The surface this binder covers is a mostly helical patch on a pentatricopeptide repeat-containing protein from Pentapetalae, rich in hydrophobic side chains, with a few charged ones among them. The binder is an 81-residue minibinder. All structures and binding changes here are computed from predicted interfaces rather than measured.

Target sequence: MVMKGLVPSVVTYNLLINGWCKNGDVDKAVTCLSRIVGEAREPNVITYTMLIGGLCNAGRIDDALMIWNNMAKIGCAPNRITFNTLVTGLCKCGRTAEAVVYLREMEEKGMKPEIPVYSAVMCALISKLNLPNAT

Starting binder: DREILVQLFDEMLEVFDEIEEALSSGSGDSEELQELLSKLISLFFKFIEIAPEESDDDDDGEYFRMLFELRAKFKKLVKNL

Predicted complex (target, then binder):
Amino acid sequence: MVMKGLVPSVVTYNLLINGWCKNGDVDKAVTCLSRIVGEAREPNVITYTMLIGGLCNAGRIDDALMIWNNMAKIGCAPNRITFNTLVTGLCKCGRTAEAVVYLREMEEKGMKPEIPVYSAVMCALISKLNLPNAT
Amino acid sequence: DREILVQLFDEMLEVFDEIEEALSSGSGDSEELQELLSKLISLFFKFIEIAPEESDDDDDGEYFRMLFELRAKFKKLVKNL
């Protein structure tokens, strides 16, 4: 059956990406992004946010940053949820200095971070401390 | 660099006191609390960037004492948020 005129919408692709990220199959989720672009569809902020979150949860923070840079390159502005997702992901992966940089960018853009975001960054900074032996 | 570490430490202690006061005065100043937390993170990040990277970098234990106190104050703060 030829499905002319029934090209999946970005909403449909976003549902697939969400399912694959929840199952930990982030490679299929990334492939979905490539299909959206290859079909001349424009991924939206929800698309990128889900991919960033899924890649962070899989420990693939460099890939998440590549997705972030792609959304900036095409002019898809990160929203508050996108920033929260990346900052939290960076903290979880031990990339604390970068988390602070993106927290600052969030503030500079007028996106007041919520207290749980500040708490996550503080916890990450504390965990980076090298306390010497008491003796 | 030691003078700068002590200055940052003292500034953080002042911000901790301001945060404690804001928390005890109530939720009506959530914007003030956010600004204080932002300032505290900025100071802490600068402190970590300047501080010795290894646990035994020949400080007189002054760095260790500051670090131990900061950790205790941060843990208390996170609990109260």

Each step mutates the working design, meaning the best so far. Residues numbered up to 81 below are the binder's, and all higher numbers are the target's.

Step 1 changes leucine 37 to threonine and leucine 67 to methionine. Leu37, in helix 2, rests against the target's Ile115, Tyr118 and Met122, while Leu67, in helix 3, meets Leu131. Predicted binding stays put. Thr37 lets go of Ile115 and Met67 adds Leu129, so a loss and a gain may cancel. Neither is kept.

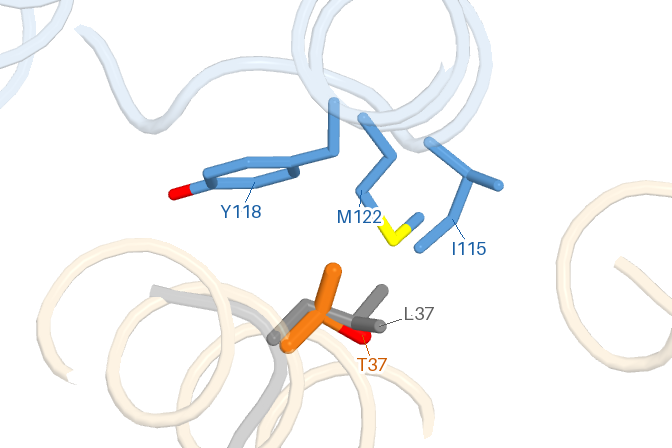
Leucine 37 to threonine beside Ile115, Tyr118 and Met122, with the old side chain gray, the new one orange and target residues blue. Throughout, dashed lines are the polar contacts of just the one model drawn; the text counts only contacts that most of the models share.

Step 2 changes phenylalanine 44 to leucine in helix 2, where the ring lies against Leu125 and Leu129. In this variant, predicted recognition of the target is improved. Leu44 retains both partners, while the binder's Ile48 gains Lys128 and its Arg71 loses Ile126. A smaller hydrophobic side chain may let the helices settle together more comfortably. This becomes the working design.

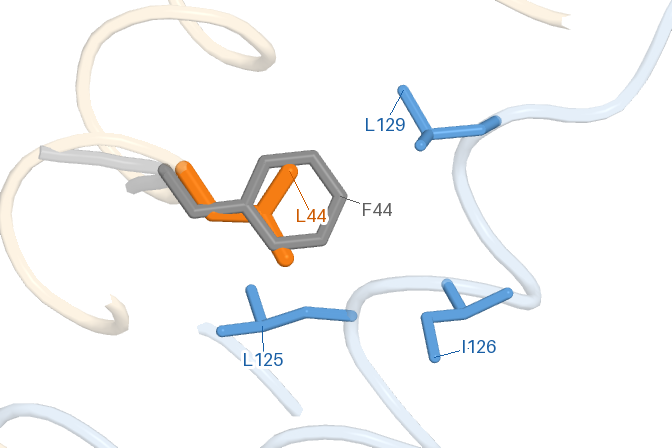
Phenylalanine 44 to leucine, near target Leu125, Ile126 and Leu129.

Step 3 changes phenylalanine 47 to tyrosine in helix 2 and phenylalanine 68 to leucine in helix 3. The rings touch Leu129 and Leu131, respectively. The binder ends up with about the same modelled affinity. Neither replacement holds a steady target contact, which suggests that both rings contribute little. The pair is dropped.

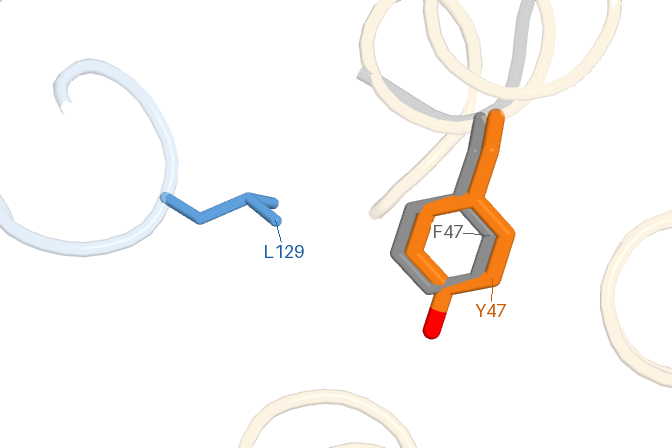
Phenylalanine 47 to tyrosine, near target Leu129.

Step 4 changes arginine 71 to lysine in helix 3, where it leans on Leu129. This renders the binder neither more nor less potent in the prediction. Lys71 touches Ile126, Leu129 and Leu131 and hydrogen-bonds to the Leu129 backbone, but the binder's Leu44 shifts from Leu129 to Ile126 and Val78 leaves Met122. Contacts seem merely redistributed, and arginine stays.

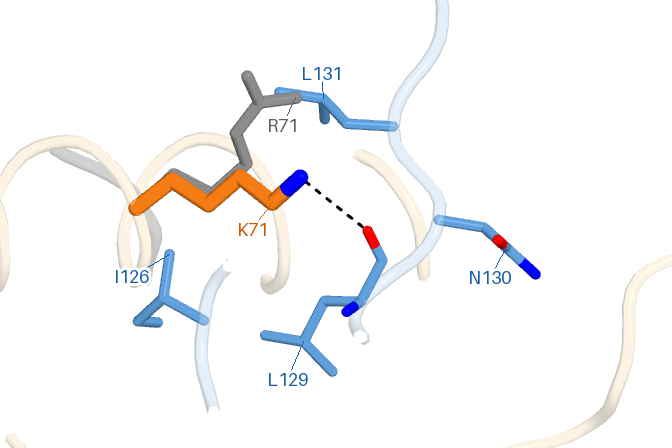
Arginine 71 to lysine, near target Ile126, Leu129 and Leu131.

Step 5 changes phenylalanine 68 to leucine and valine 78 to isoleucine, both in helix 3. Phe68 meets Leu131, and Val78 sits against Met122 and Cys123. With these mutations, the target is expected to be held more tightly. Both positions keep their partners, while the binder's Lys75 gains Ile126 and Leu44 loses Leu129. Isoleucine's extra carbon may fill space beside Met122, though neither mutation is tested alone. Both join Leu44 in the working design.

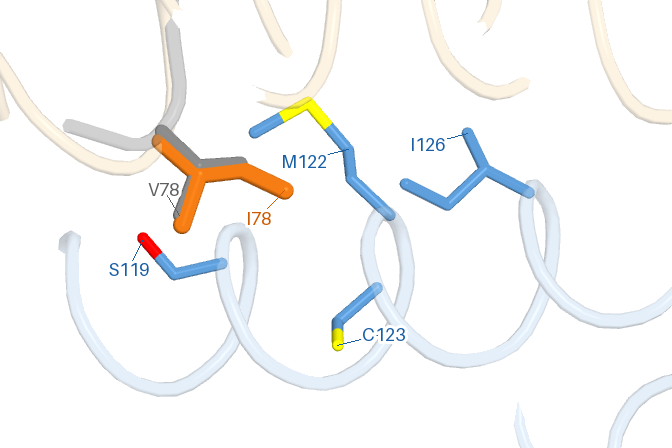
Valine 78 to isoleucine, near target Ser119, Met122, Cys123 and Ile126.

Step 6 changes glutamine 34 to glycine and isoleucine 41 to leucine in helix 2. Gln34 hydrogen-bonds to the Pro113 backbone and touches Tyr118, while Ile41 nestles among Leu103, Tyr118, Val121 and Met122. Per the model, the pair probably impairs recognition. Gly34 loses the hydrogen bond, and Leu41 trades Tyr118 and Met122 for Leu125. Either change could be responsible, as could glycine's tendency to loosen helices. Neither is kept.

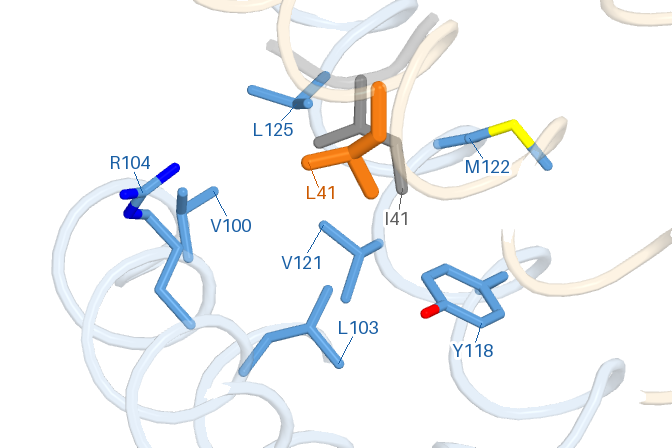
Isoleucine 41 to leucine, near target Leu103, Tyr118, Val121, Met122 and Leu125.

Step 7 changes glutamate 31 to aspartate in helix 2, at a salt bridge with Lys112. Computed binding holds level. Asp31 forms the same bridge, so the flexible lysine apparently accommodates a shorter partner. Glutamate stays.

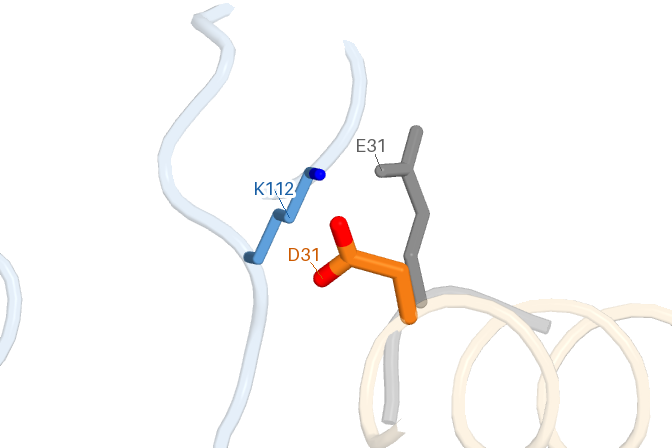
Glutamate 31 to aspartate, near target Lys112.

Step 8 changes leucine 81 to histidine at the binder's C-terminus, where it covers Ile115. In this variant, predicted recognition is far poorer than in the working design. His81 still touches Ile115, and Lys75 loses Ile126. A polar ring probably suits this greasy spot badly, although the contacts hardly explain so large a drop. Leucine stays.

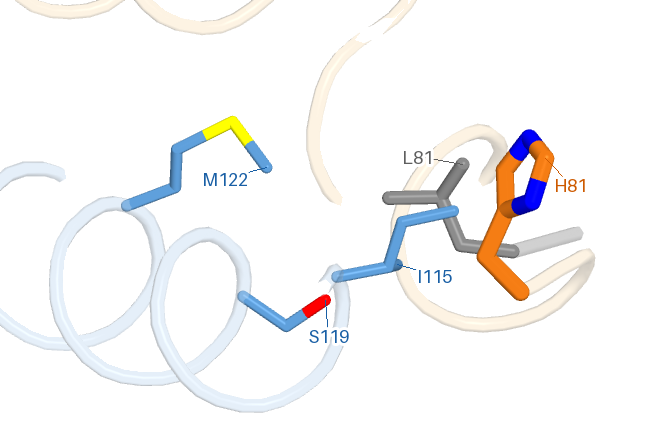
Leucine 81 to histidine, near target Ile115, Ser119 and Met122.

Step 9 changes serine 42 to glutamate and arginine 71 to lysine. Ser42, in helix 2, hydrogen-bonds to Arg104, and Arg71 now rests on Leu131. The binder is predicted to end up binding about as well as before. Glu42 forms a salt bridge with Arg104, and Lys71 adds Leu129. The cost of pulling water from the charges may offset their attraction. Neither is adopted.

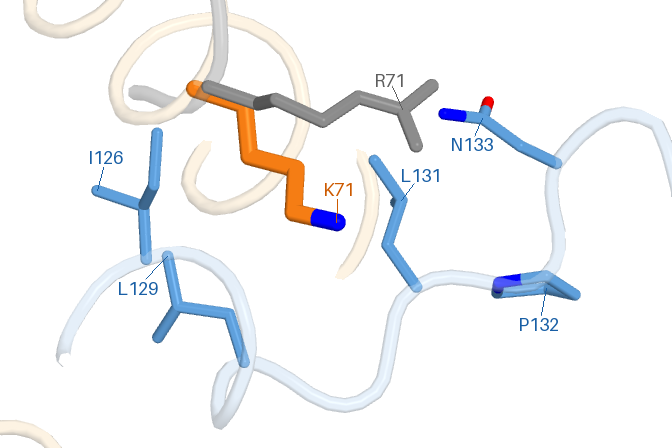
Arginine 71 to lysine, near target Ile126, Leu129, Leu131 and Pro132.

Step 10 changes serine 30 to aspartate, at a helix 2 position with no lasting target contact. This leaves the binder's predicted potency unchanged. Asp30 also stays clear of the target, which probably explains why its charge matters little. Serine stays.

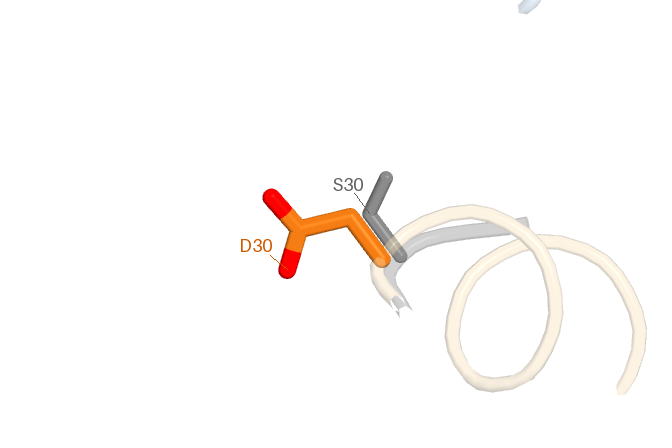
Serine 30 to aspartate, with no target residue close enough to draw.

Step 11 changes leucine 44 to isoleucine and leucine 67 to glycine. These leucines touch Leu125 and Leu131, respectively. Should both mutations be adopted, the target is expected to be held about equally tightly. Ile44 keeps Leu125, while Gly67 only grazes Leu129 and Leu131. The binder's Tyr63 gains a hydrogen bond to the Asn130 backbone, perhaps compensating for the lost side chain. The working design stands.

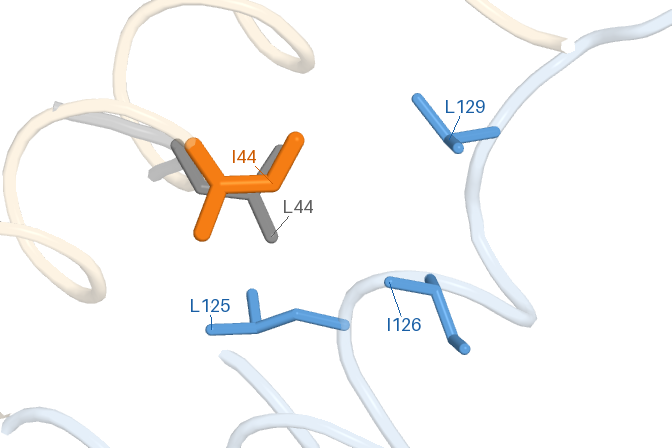
Leucine 44 to isoleucine, near target Leu125, Ile126 and Leu129.

Step 12 changes leucine 40 to tyrosine in helix 2, where it just brushes Met122. Per the model, this probably impairs recognition severely. Tyr40 presses on Met122, but Ile78 loses that residue, Lys75 loses Ile126 and Leu68 loses Leu131. Although other contacts form, the bulky ring seems to push helix 3 out of register. Leucine stays.

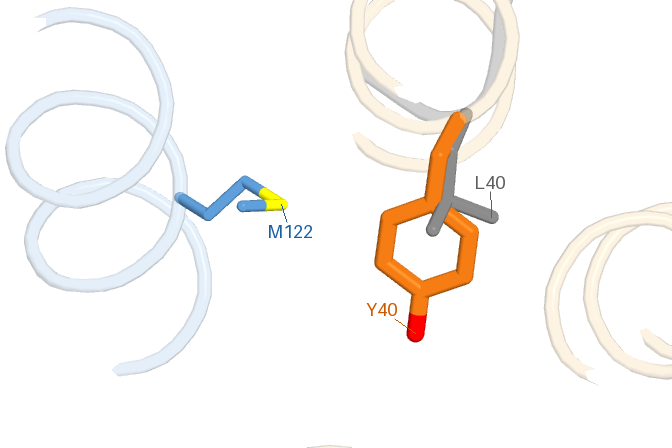
Leucine 40 to tyrosine, near target Met122.

Step 13 changes phenylalanine 74 to leucine and isoleucine 78 to leucine in helix 3. Phe74 covers Met122 and Ile126, and Ile78 covers Met122 and Cys123. Predicted binding goes down sharply. The binder docks differently, with Leu74 skimming Ile126 and Leu131 and Leu78 lacking a steady partner. Both replacements are hydrophobic, so shape probably matters at one or both sites. Neither is kept.

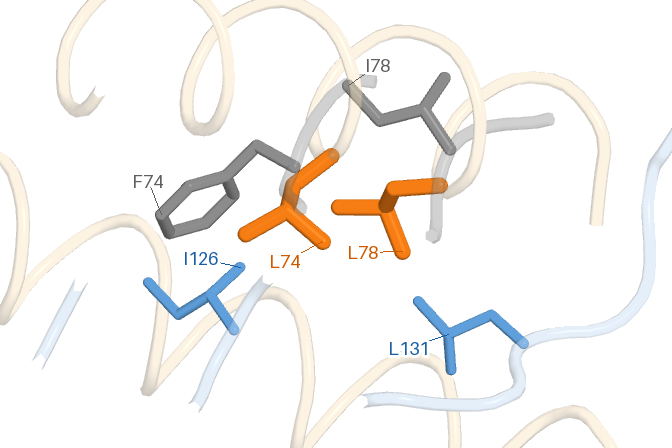
Phenylalanine 74 to leucine and isoleucine 78 to leucine near target Ile126 and Leu131, with the old binder laid onto the new pose.

Step 14 changes glutamine 34 to histidine, at the contact with Tyr118 and the Pro113 backbone. In this variant, modelled recognition about equals that of the working design. His34 preserves the hydrogen bond and the Tyr118 contact and adds Lys112 and Ile115, but Glu31 loses its salt bridge to Lys112. The exchange appears even, and glutamine stays.

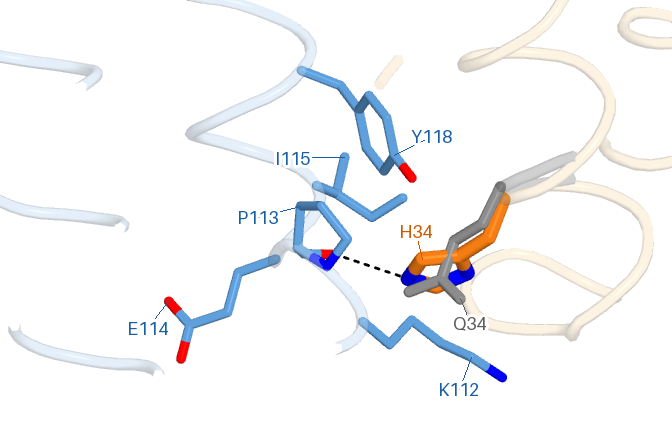
Glutamine 34 to histidine, near target Lys112, Pro113, Ile115 and Tyr118.

Step 15 changes glutamate 53 to serine and arginine 71 to leucine. Glu53, in a loop, hydrogen-bonds through its backbone to Asn130, while Arg71 touches Leu131. The binder ends up binding worse in the prediction. Leu71 reaches Ile126, Leu129 and Leu131, yet Ser53 disengages and Lys75 loses Ile126. The lost loop contact or the altered charges may outweigh the added packing. Both mutations are dropped.

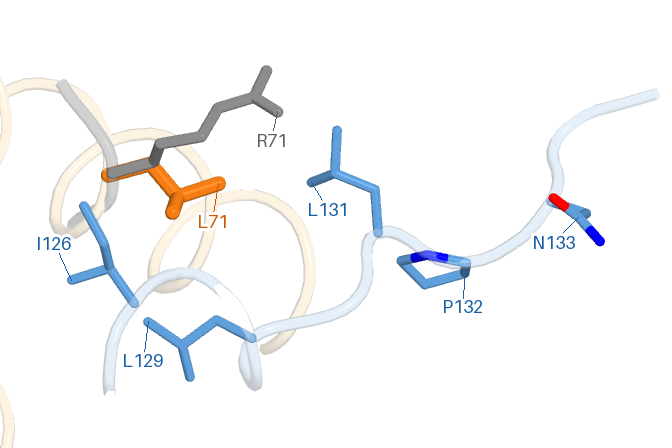
Arginine 71 to leucine, near target Ile126, Leu129 and Leu131.

Step 16 changes phenylalanine 74 to tryptophan and leucine 77 to aspartate in helix 3. Both original residues lie against Met122, and Phe74 also meets Ile126. The pair renders the binder far less potent in the model. No reliable binding arrangement emerges, so new contacts cannot be assigned. An oversized ring, a charge in a hydrophobic cluster, or both could be the cause. Neither is kept.

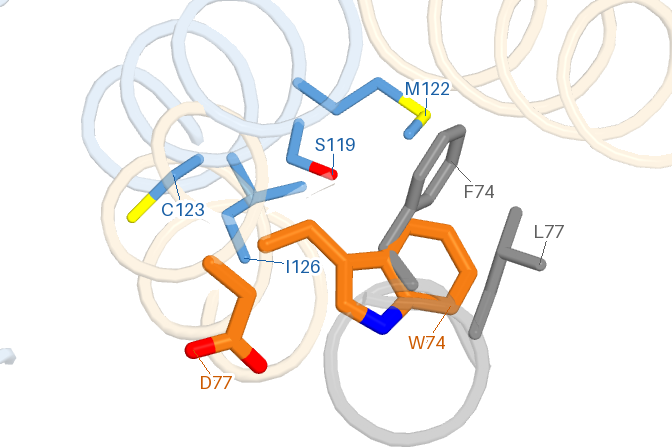
Phenylalanine 74 to tryptophan and leucine 77 to aspartate, laid onto the earlier pose near target Ser119, Met122, Cys123 and Ile126.

The best design overall carries phenylalanine 44 to leucine, phenylalanine 68 to leucine and valine 78 to isoleucine. It is predicted to bind far better than the start, through a confidently modelled interface.

Final binder: DREILVQLFDEMLEVFDEIEEALSSGSGDSEELQELLSKLISLLFKFIEIAPEESDDDDDGEYFRMLLELRAKFKKLIKNL

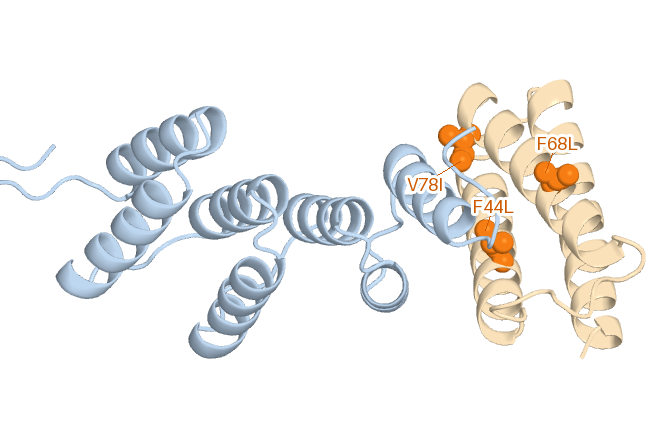
The whole final complex, with the target pale blue, the binder pale orange and side chains that differ from the start as orange spheres.

The predictions favor a closely fitted hydrophobic face on helices 2 and 3. The binder's Leu37, Ile41, Phe74, Leu77 and Ile78 surround the target's Met122, Leu33 and Leu81 cover Ile115, and Phe45 covers Ala97 and Val100. Against Leu125, position 44 does better with leucine than with phenylalanine. Among polar contacts, the model accepts glutamine or histidine at 34 as a donor to the Pro113 backbone and either acid at 31 opposite Lys112, while Ser38 and Ser42 engage Arg104.

Binder positions 47, 67 and 68, facing Leu129 and Leu131, appear more forgiving, and 71 takes arginine or lysine. The predictions disfavor a bulky ring at 40 and a polar one at 81. From paired mutations only, they also caution against reshaping or charging the cluster at 74, 77 and 78, and against giving up the hydrogen bonds at 34 and 53. Above all, they favor preserving the fit around Met122 over simply adding contacts.